User: The target is a DUF3795 domain-containing protein from an unclassified member of Candidatus Omnitrophota, and the sequence may cover just one domain.

Target sequence: MALSKGKGFWTDKTACWEVRGCEVKPGGAPSCPAYKKQEYPCWVIKGTICKGESGVDVSVCKICKVYKDHGKGEDIKITQ

Starting minibinder, 85 residues: SLNITRRMAKRMVKILPLALKANGVSAKKIERVRRKMERFLNRLVESGELLTKDEFRRRLRENFGEYIEEDTIDSFVDVVFEEFS

In silico complex, binder last:
């Protein structure tokens, strides 16, 4: 079974965890903070797996298809 | 125009696997591409060659276009040149 369809920001979109095929705990949701904060796009959330060990390295977000498709060219600011 | 330095090469090799994973590429393909990129960048570092952003993009497209979508290559180049400019 595929990962859960997203809510909030991810309504009508392929969620970032679906794009990446993010791992989930047995019987659980994806471990990435983005799954728990679905009102927000992943690129504004601190500590997402894509942001590396620091949780704030946005370089990967700038290359990511999710941000490129939905970010509308806006600067990336971590607010969540 | 800039020389590709060892610091830049290390940064590129660090972020490329994360970017490919973020775009759905398998772990085996990621490791193969990472090794090829590391060798390619090490050769550029050793050569001392000065490259414009467009020349670097062209080289990456030529050498990695069969492994990495061109849009991803273009974004990778943009991010790296902005970080080190």
């Amino acid at each position: 079974m595929a990962l859960s369809k997203g809510k909030g920001f991810w309504t009508d979109k392929t969620a970032c965890w679906e794009v990446r095929g993010c791992e989930v705990k047995p019987g659980g949701a994806p471990s990435c903070p983005a799954y728990k904060k679905q009102e927000y796009p992943c690129w504004v959330i601190k500590g997402t797996i894509c942001k590396g060990e620091s949780g704030v390295d946005v370089s990967v977000c700038k290359i990511c298809k999710v941000y490129k498709d939905h970010g509308k060219g806006e600067d990336i600011k971590i607010t969540q | 125009s800039l020389n590709i330095t060892r610091r830049m090469a290390k940064r590129m090799v660090k972020i490329l696997p994360l970017a490919l994973k973020a775009n759905g590429v398998s772990a085996k393909k990621i490791e193969r591409v990472r090794r090829k990129m590391e060798r390619f960048l090490n050769r550029l570092v050793e050569s001392g060659e000065l490259l414009t952003k467009d020349e670097f993009r062209r080289r990456l497209r030529e050498n990695f276009g069969e492994y990495i979508e061109e849009d991803t290559i273009d974004s990778f180049v943009d991010v790296v040149f902005e970080e080190f400019s």

Where does the binder sit?

Advisor: Mostly against a helical stretch of the target, where hydrophobic V60 and I63 lie among S59, K62 and K68, with D57 in a neighbouring loop and R20 on another helix. The binder faces this site with helices 1 and 4. Every structure and outcome here is a prediction, and none rests on a binding measurement. Each variant is compared with the parent, meaning the best design so far, and all replacements are in the binder.

User: What happens with I15S and F76I together?

Advisor: The variant is predicted to bind far worse. In the parent, I15 on helix 1 grazes the target's S59, V60 and I63, while F76 on helix 4 rests against I63. Afterwards the model cannot place the binder reliably. Both replacements remove hydrophobic bulk near I63, a plausible cause, though their effects cannot be separated.

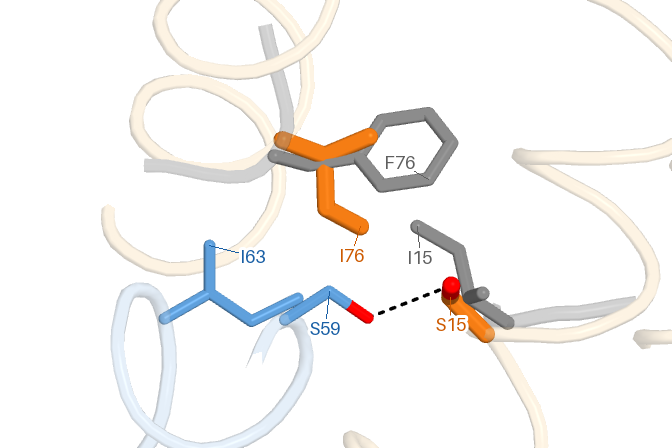
I15S and F76I near target S59 and I63, with old side chains in gray, new ones in orange and target residues in blue. Dashes in these pictures mark polar contacts in a single prediction; the text goes by what most predictions agree on, which may be fewer bonds.

User: And L18M with A19G, both on helix 1?

Advisor: Computed binding is about unchanged, so the parent stays. Binder L18 contacts target V60, and methionine reaches C50 as well. Glycine, however, only skims I63, where A19 sat snugly. On helix 4, E82 gains a salt bridge to target K62 and E83 a hydrogen bond to S59, while V79 loses I63. The gains and losses may simply cancel.

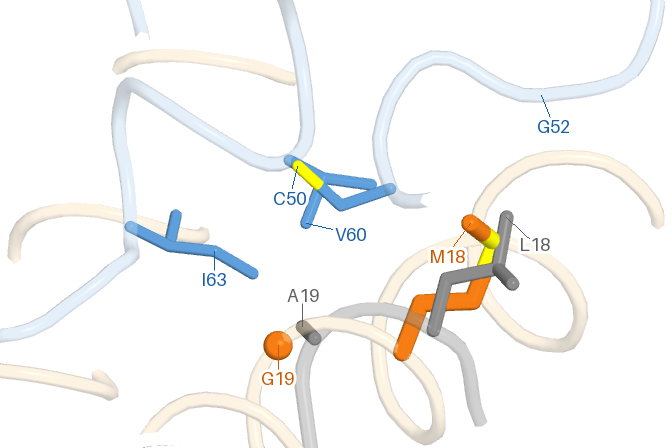
L18M and A19G beside target C50, G52, V60 and I63.

User: How does V79Y fare?

Advisor: It is less likely to bind, by the model. V79 on helix 4 nestles against the target's S59, K62 and I63, and with tyrosine no dependable complex emerges. The ring is probably too large for a space that valine already fills.

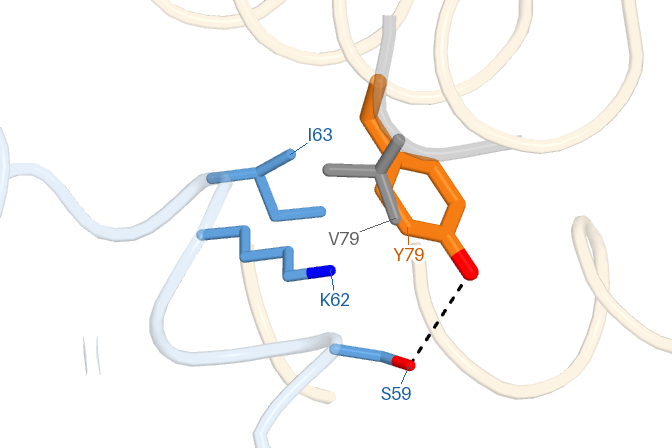
V79Y with target S59, K62 and I63.

User: What about T72E?

Advisor: Computed binding goes down. T72, on helix 4, makes only glancing contact with target I63 and K68, and the glutamate variant has no well-defined placement. A negative charge near lysine might look attractive, but it may be costly beside hydrophobic I63. The contacts do not settle the cause.

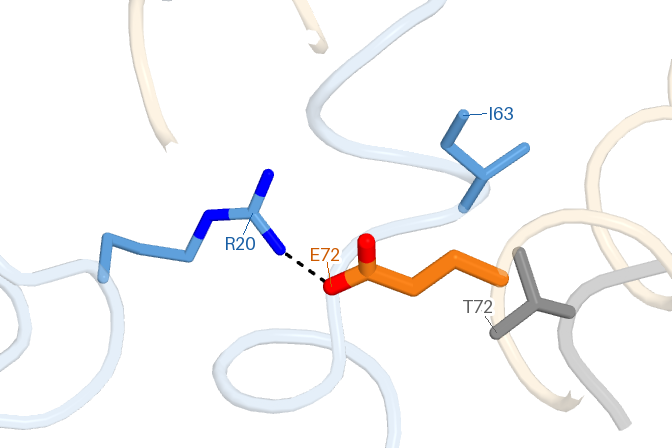
T72E with target R20 and I63.

User: What does R11M do?

Advisor: It is predicted to be severely damaging. R11 on helix 1 forms a salt bridge with target D57 and a hydrogen bond with S59. Methionine is long too, but has no charge and cannot donate that bond, and the binder's position becomes uncertain. This suggests that arginine's polar tip helps anchor the helix.

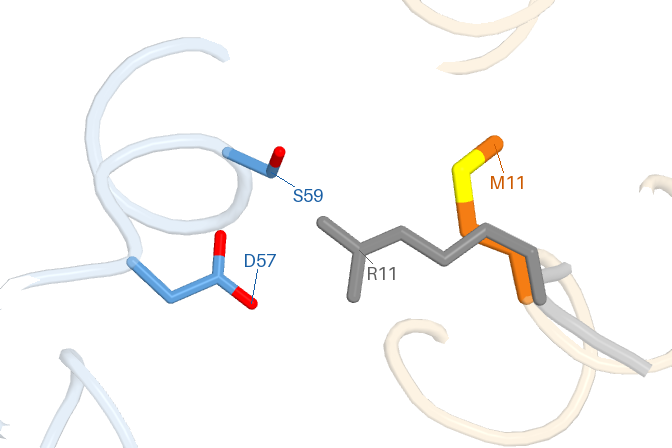
R11M, laid onto the parent's pose, beside target D57 and S59.

User: Suppose I15L is combined with K21R?

Advisor: That variant is predicted to bind better and becomes the parent. Where I15 only brushed the target, leucine settles against V60 and I63. Position 21, also on helix 1, stays in faint contact with target R20. Elsewhere, binder L18 meets G52, N23 hydrogen-bonds to the backbone of I63, and E82 pairs with K62. Leucine branches farther from the backbone than isoleucine and may fit this patch better, but the two replacements share the credit.

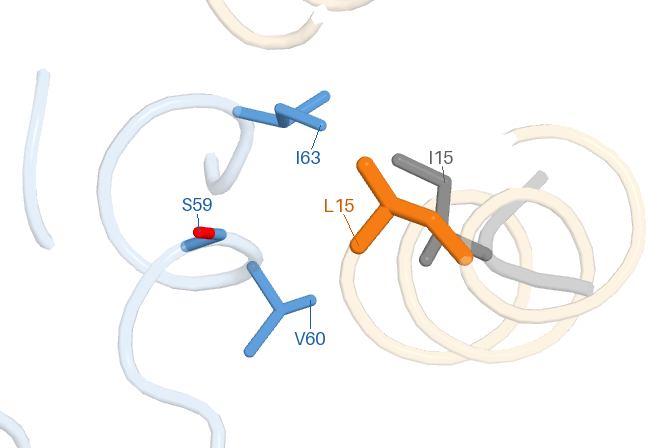
I15L against target S59, V60 and I63.

User: On that parent, what comes of R11M plus A19L?

Advisor: Computed binding drops sharply, and the model finds no convincing arrangement. Methionine again removes the links from R11 to target D57 and S59, while leucine adds bulk where A19 meets I63. R11M alone is very damaging in the earlier parent, so this says little about A19L.

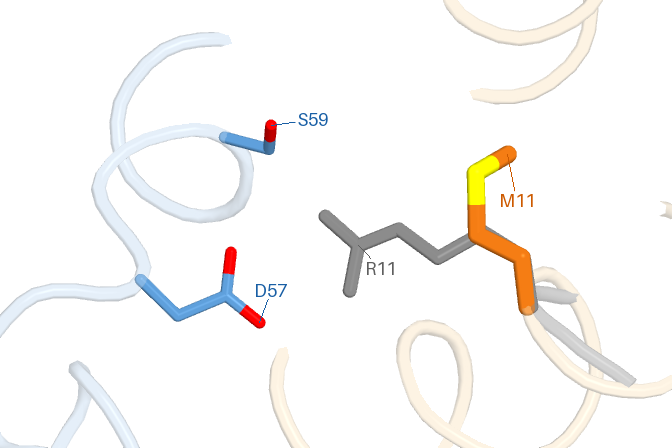
R11M, superimposed on the parent's pose, near target D57 and S59.

User: And R21V with E83A?

Advisor: The pair is much less likely to bind, by the model. In the parent, binder R21 lightly touches target R20, and E83 on helix 4 hydrogen-bonds to S59. No trustworthy pose remains to compare. Alanine cannot make that bond, and valine is shorter and less suited to a helix than arginine, so either could contribute.

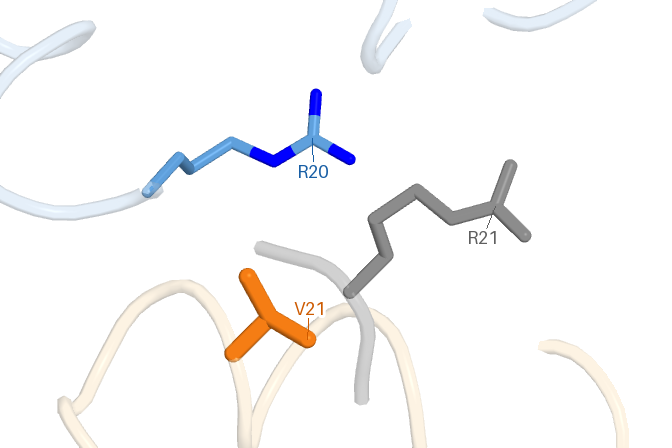
R21V next to target R20.

User: What if L18V accompanies A19L?

Advisor: This variant is predicted to bind far worse, with no reliable docking. Binder L18 lies against the target's G52 and V60, and A19 against I63. Valine may fall short of its partners, while leucine may crowd a spot that fits a methyl group. Both changes keep the surface hydrophobic, so shape is the likelier problem.

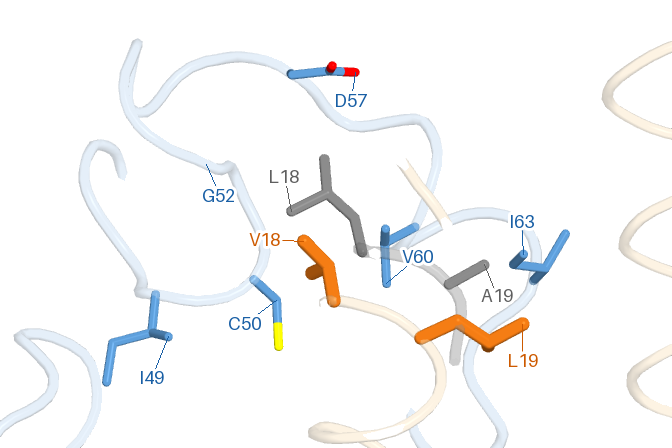
L18V and A19L among target I49, C50, G52, D57, V60 and I63.

User: How about S75A and E82Q, on helix 4?

Advisor: Together they are predicted to be damaging. Alanine keeps the contact of S75 with target I63 but loses its hydrogen bond to K68. Neutral glutamine gives up the E82 salt bridge to K62 and finds no lasting partner. On helix 1, L18 and A22 pick up target R20, but L18 leaves G52 and N23 loses its hydrogen bonds to the target backbone. The lost polar links may explain the decline.

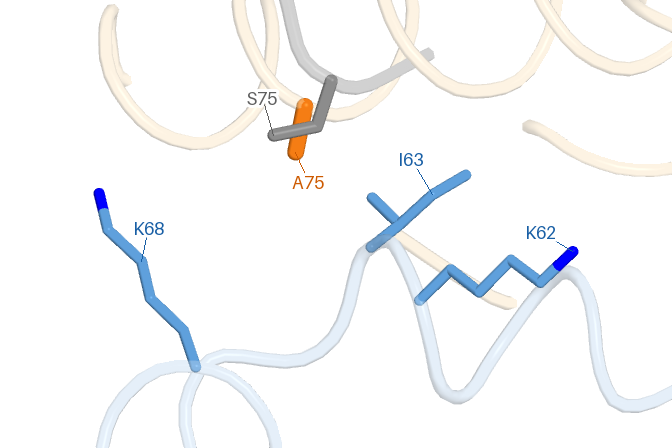
S75A with target K62, I63 and K68.

User: What is the effect of I68V?

Advisor: Computed binding rises substantially, and this becomes the parent. Binder position 68 lies in a loop, and neither isoleucine nor valine holds any steady contact with the target. The differences appear elsewhere: R21 now leans on target R20, A22 on C50 and N23 on C64, although the E82 salt bridge to K62 disappears. The smaller side chain may let the binder's helices settle differently, but the contacts show no direct mechanism.

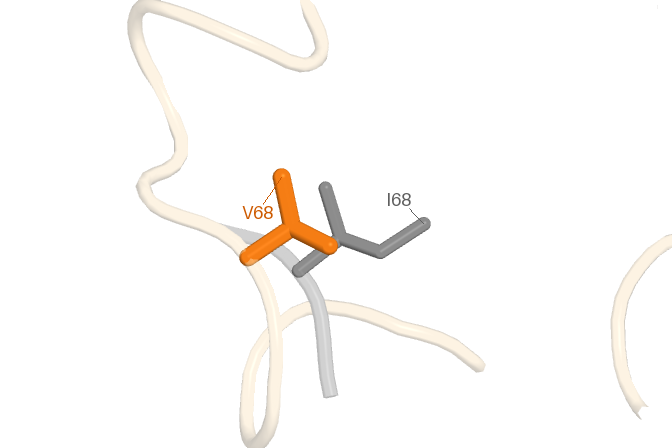
I68V, with no target residue close enough to be drawn.

User: Then A22L with F76L?

Advisor: They are predicted to be highly damaging, and leave the complex poorly defined. Binder A22 fits against target C50 and C64, where leucine may be too big. F76 covers I63, which leucine may do less well. Either change could be responsible.

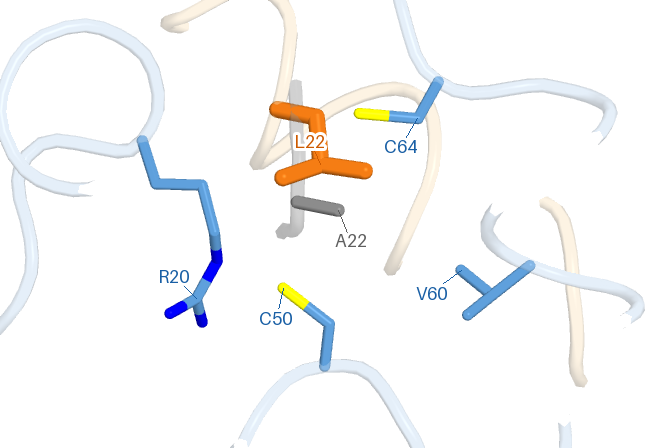
A22L near target R20, C50, V60 and C64.

User: What do P17T and K28R give?

Advisor: A variant more likely to bind, by the model, and both are carried forward. Neither position 17 on helix 1 nor position 28 on helix 2 contacts the target consistently, before or after. Binder N23 comes against target K65 and E82 regains K62, while A22 loses C64 and N23 its bond to the I63 backbone. Removing a proline could make helix 1 more regular, though that is an inference and K28R may matter too.

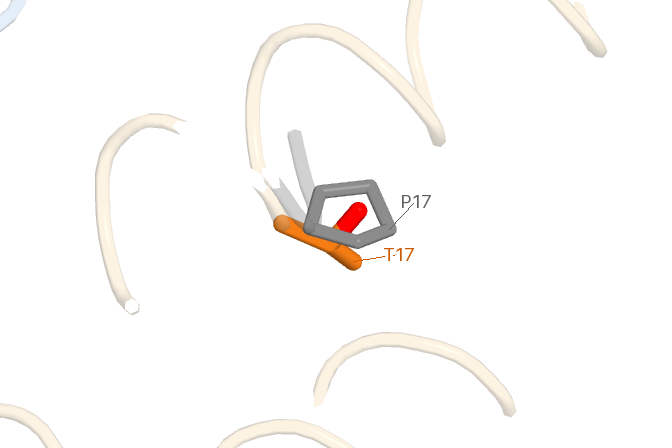
P17T, with no target residue near enough to show.

User: What happens if R21K restores the original lysine?

Advisor: Computed binding falls steeply. Binder R21 lies against target R20 despite their like charges. Lysine keeps the repulsion and makes a backbone hydrogen bond with R20, but loses the close packing. Binder N23 also loses C64, and V79 loses S59. Arginines can stack through their flat guanidinium groups, which may explain why positive charge alone is no substitute here.

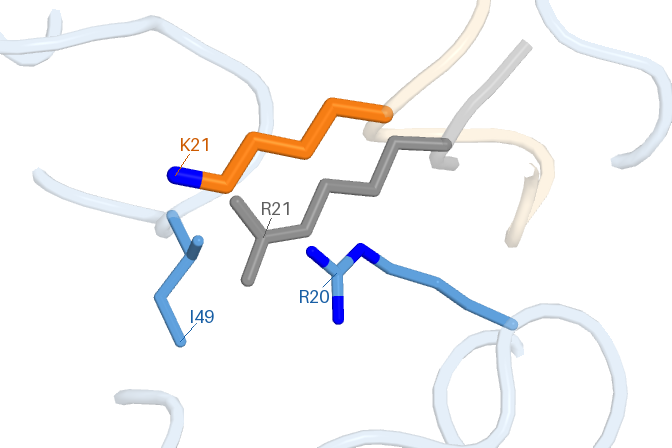
R21K beside target R20 and I49.

User: And R21P together with V79I?

Advisor: That variant is predicted to bind much worse. Proline scarcely reaches target R20, and isoleucine keeps K62 and I63 but loses S59. The binder shifts: L18 and L20 make backbone hydrogen bonds with R20, while A22 leaves C50, and N23 loses both C64 and the K65 backbone. Proline may distort helix 1, but V79I could share the blame.

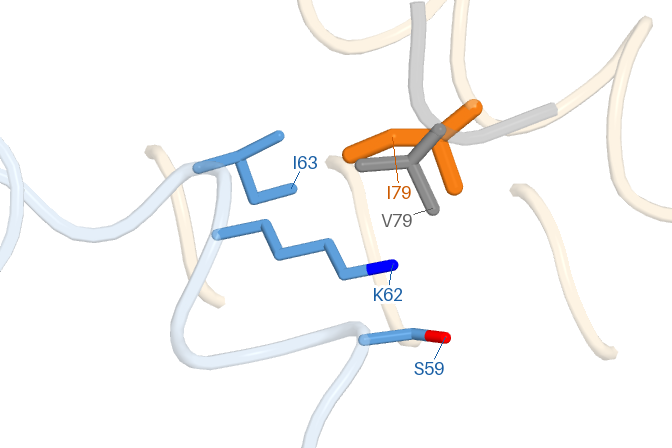
V79I with target S59, K62 and I63.

User: How do L15M and D71S turn out?

Advisor: By the model, binding becomes far less likely, and no clear pose survives. Binder L15 fits against target S59, V60 and I63, while D71 on helix 4 holds K68 through a salt bridge, a backbone hydrogen bond and close packing. Serine cannot supply the charge, and flexible methionine may fill leucine's place less firmly. Neither effect is isolated.

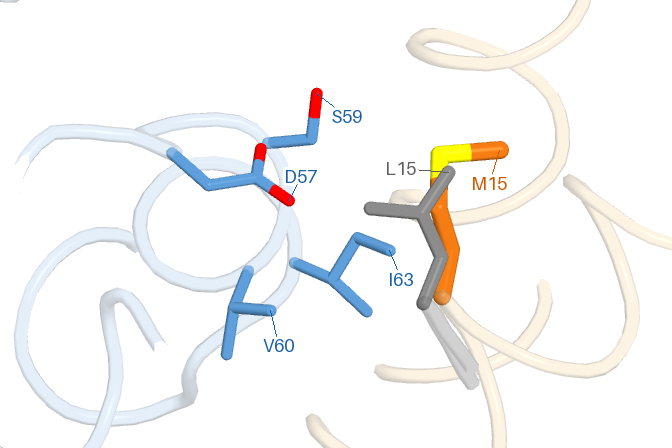
L15M near target D57, S59, V60 and I63.

User: What about R11S with L15F?

Advisor: The combination is predicted to be very damaging, with the binder's placement again in doubt. Serine removes the salt bridge from R11 to target D57, consistent with the cost of R11M. Phenylalanine may also overfill the space L15 occupies against S59, V60 and I63, though this pair cannot establish that.

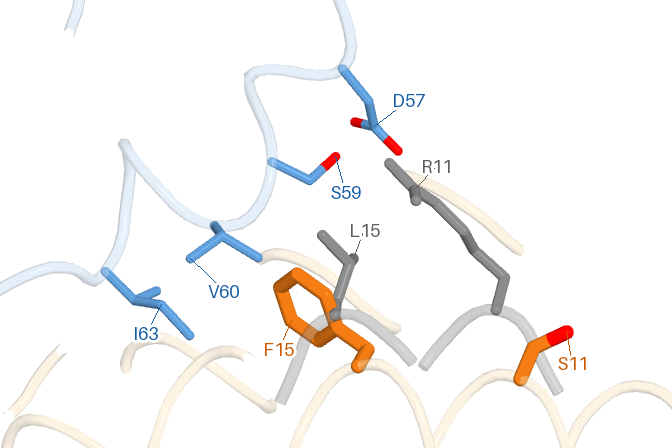
L15F and R11S with target D57, S59, V60 and I63.

User: Which design comes out best overall?

Advisor: The one carrying I15L, P17T, K21R, K28R and I68V. It is predicted to bind far better than the start, and its interface is modelled with confidence.

Final sequence: SLNITRRMAKRMVKLLTLALRANGVSARKIERVRRKMERFLNRLVESGELLTKDEFRRRLRENFGEYVEEDTIDSFVDVVFEEFS

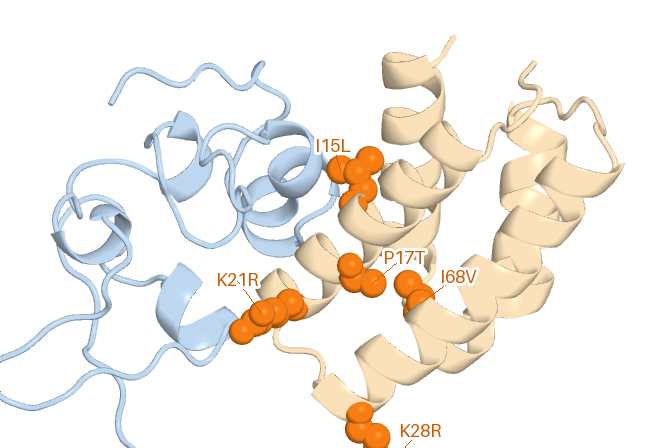
The whole final complex, with the target in pale blue, the binder in pale orange and side chains that differ from the start as orange spheres.

User: So what does this target want from a binder?

Advisor: The predictions favor a closely fitted hydrophobic centre over target V60 and I63, supplied by binder L15, L18, A19, F76 and V79, with a small A22 against C50. Around it they favor R11 paired with target D57, D71 and S75 engaging K68, and R21 lying against R20. Binder N23 reaches C64 and K65, E83 bonds to S59, and E82 pairs with K62, though that last bridge seems dispensable. Away from the interface they favor valine at binder position 68, and T17 with R28 as a pair.

Single replacements argue against methionine at 11, lysine at 21 in the final design, glutamate at 72 and tyrosine at 79. Paired ones suggest, less firmly, avoiding bulk at 19 and 22, smaller side chains at 15 and 76, and the loss of polar partners for target K68.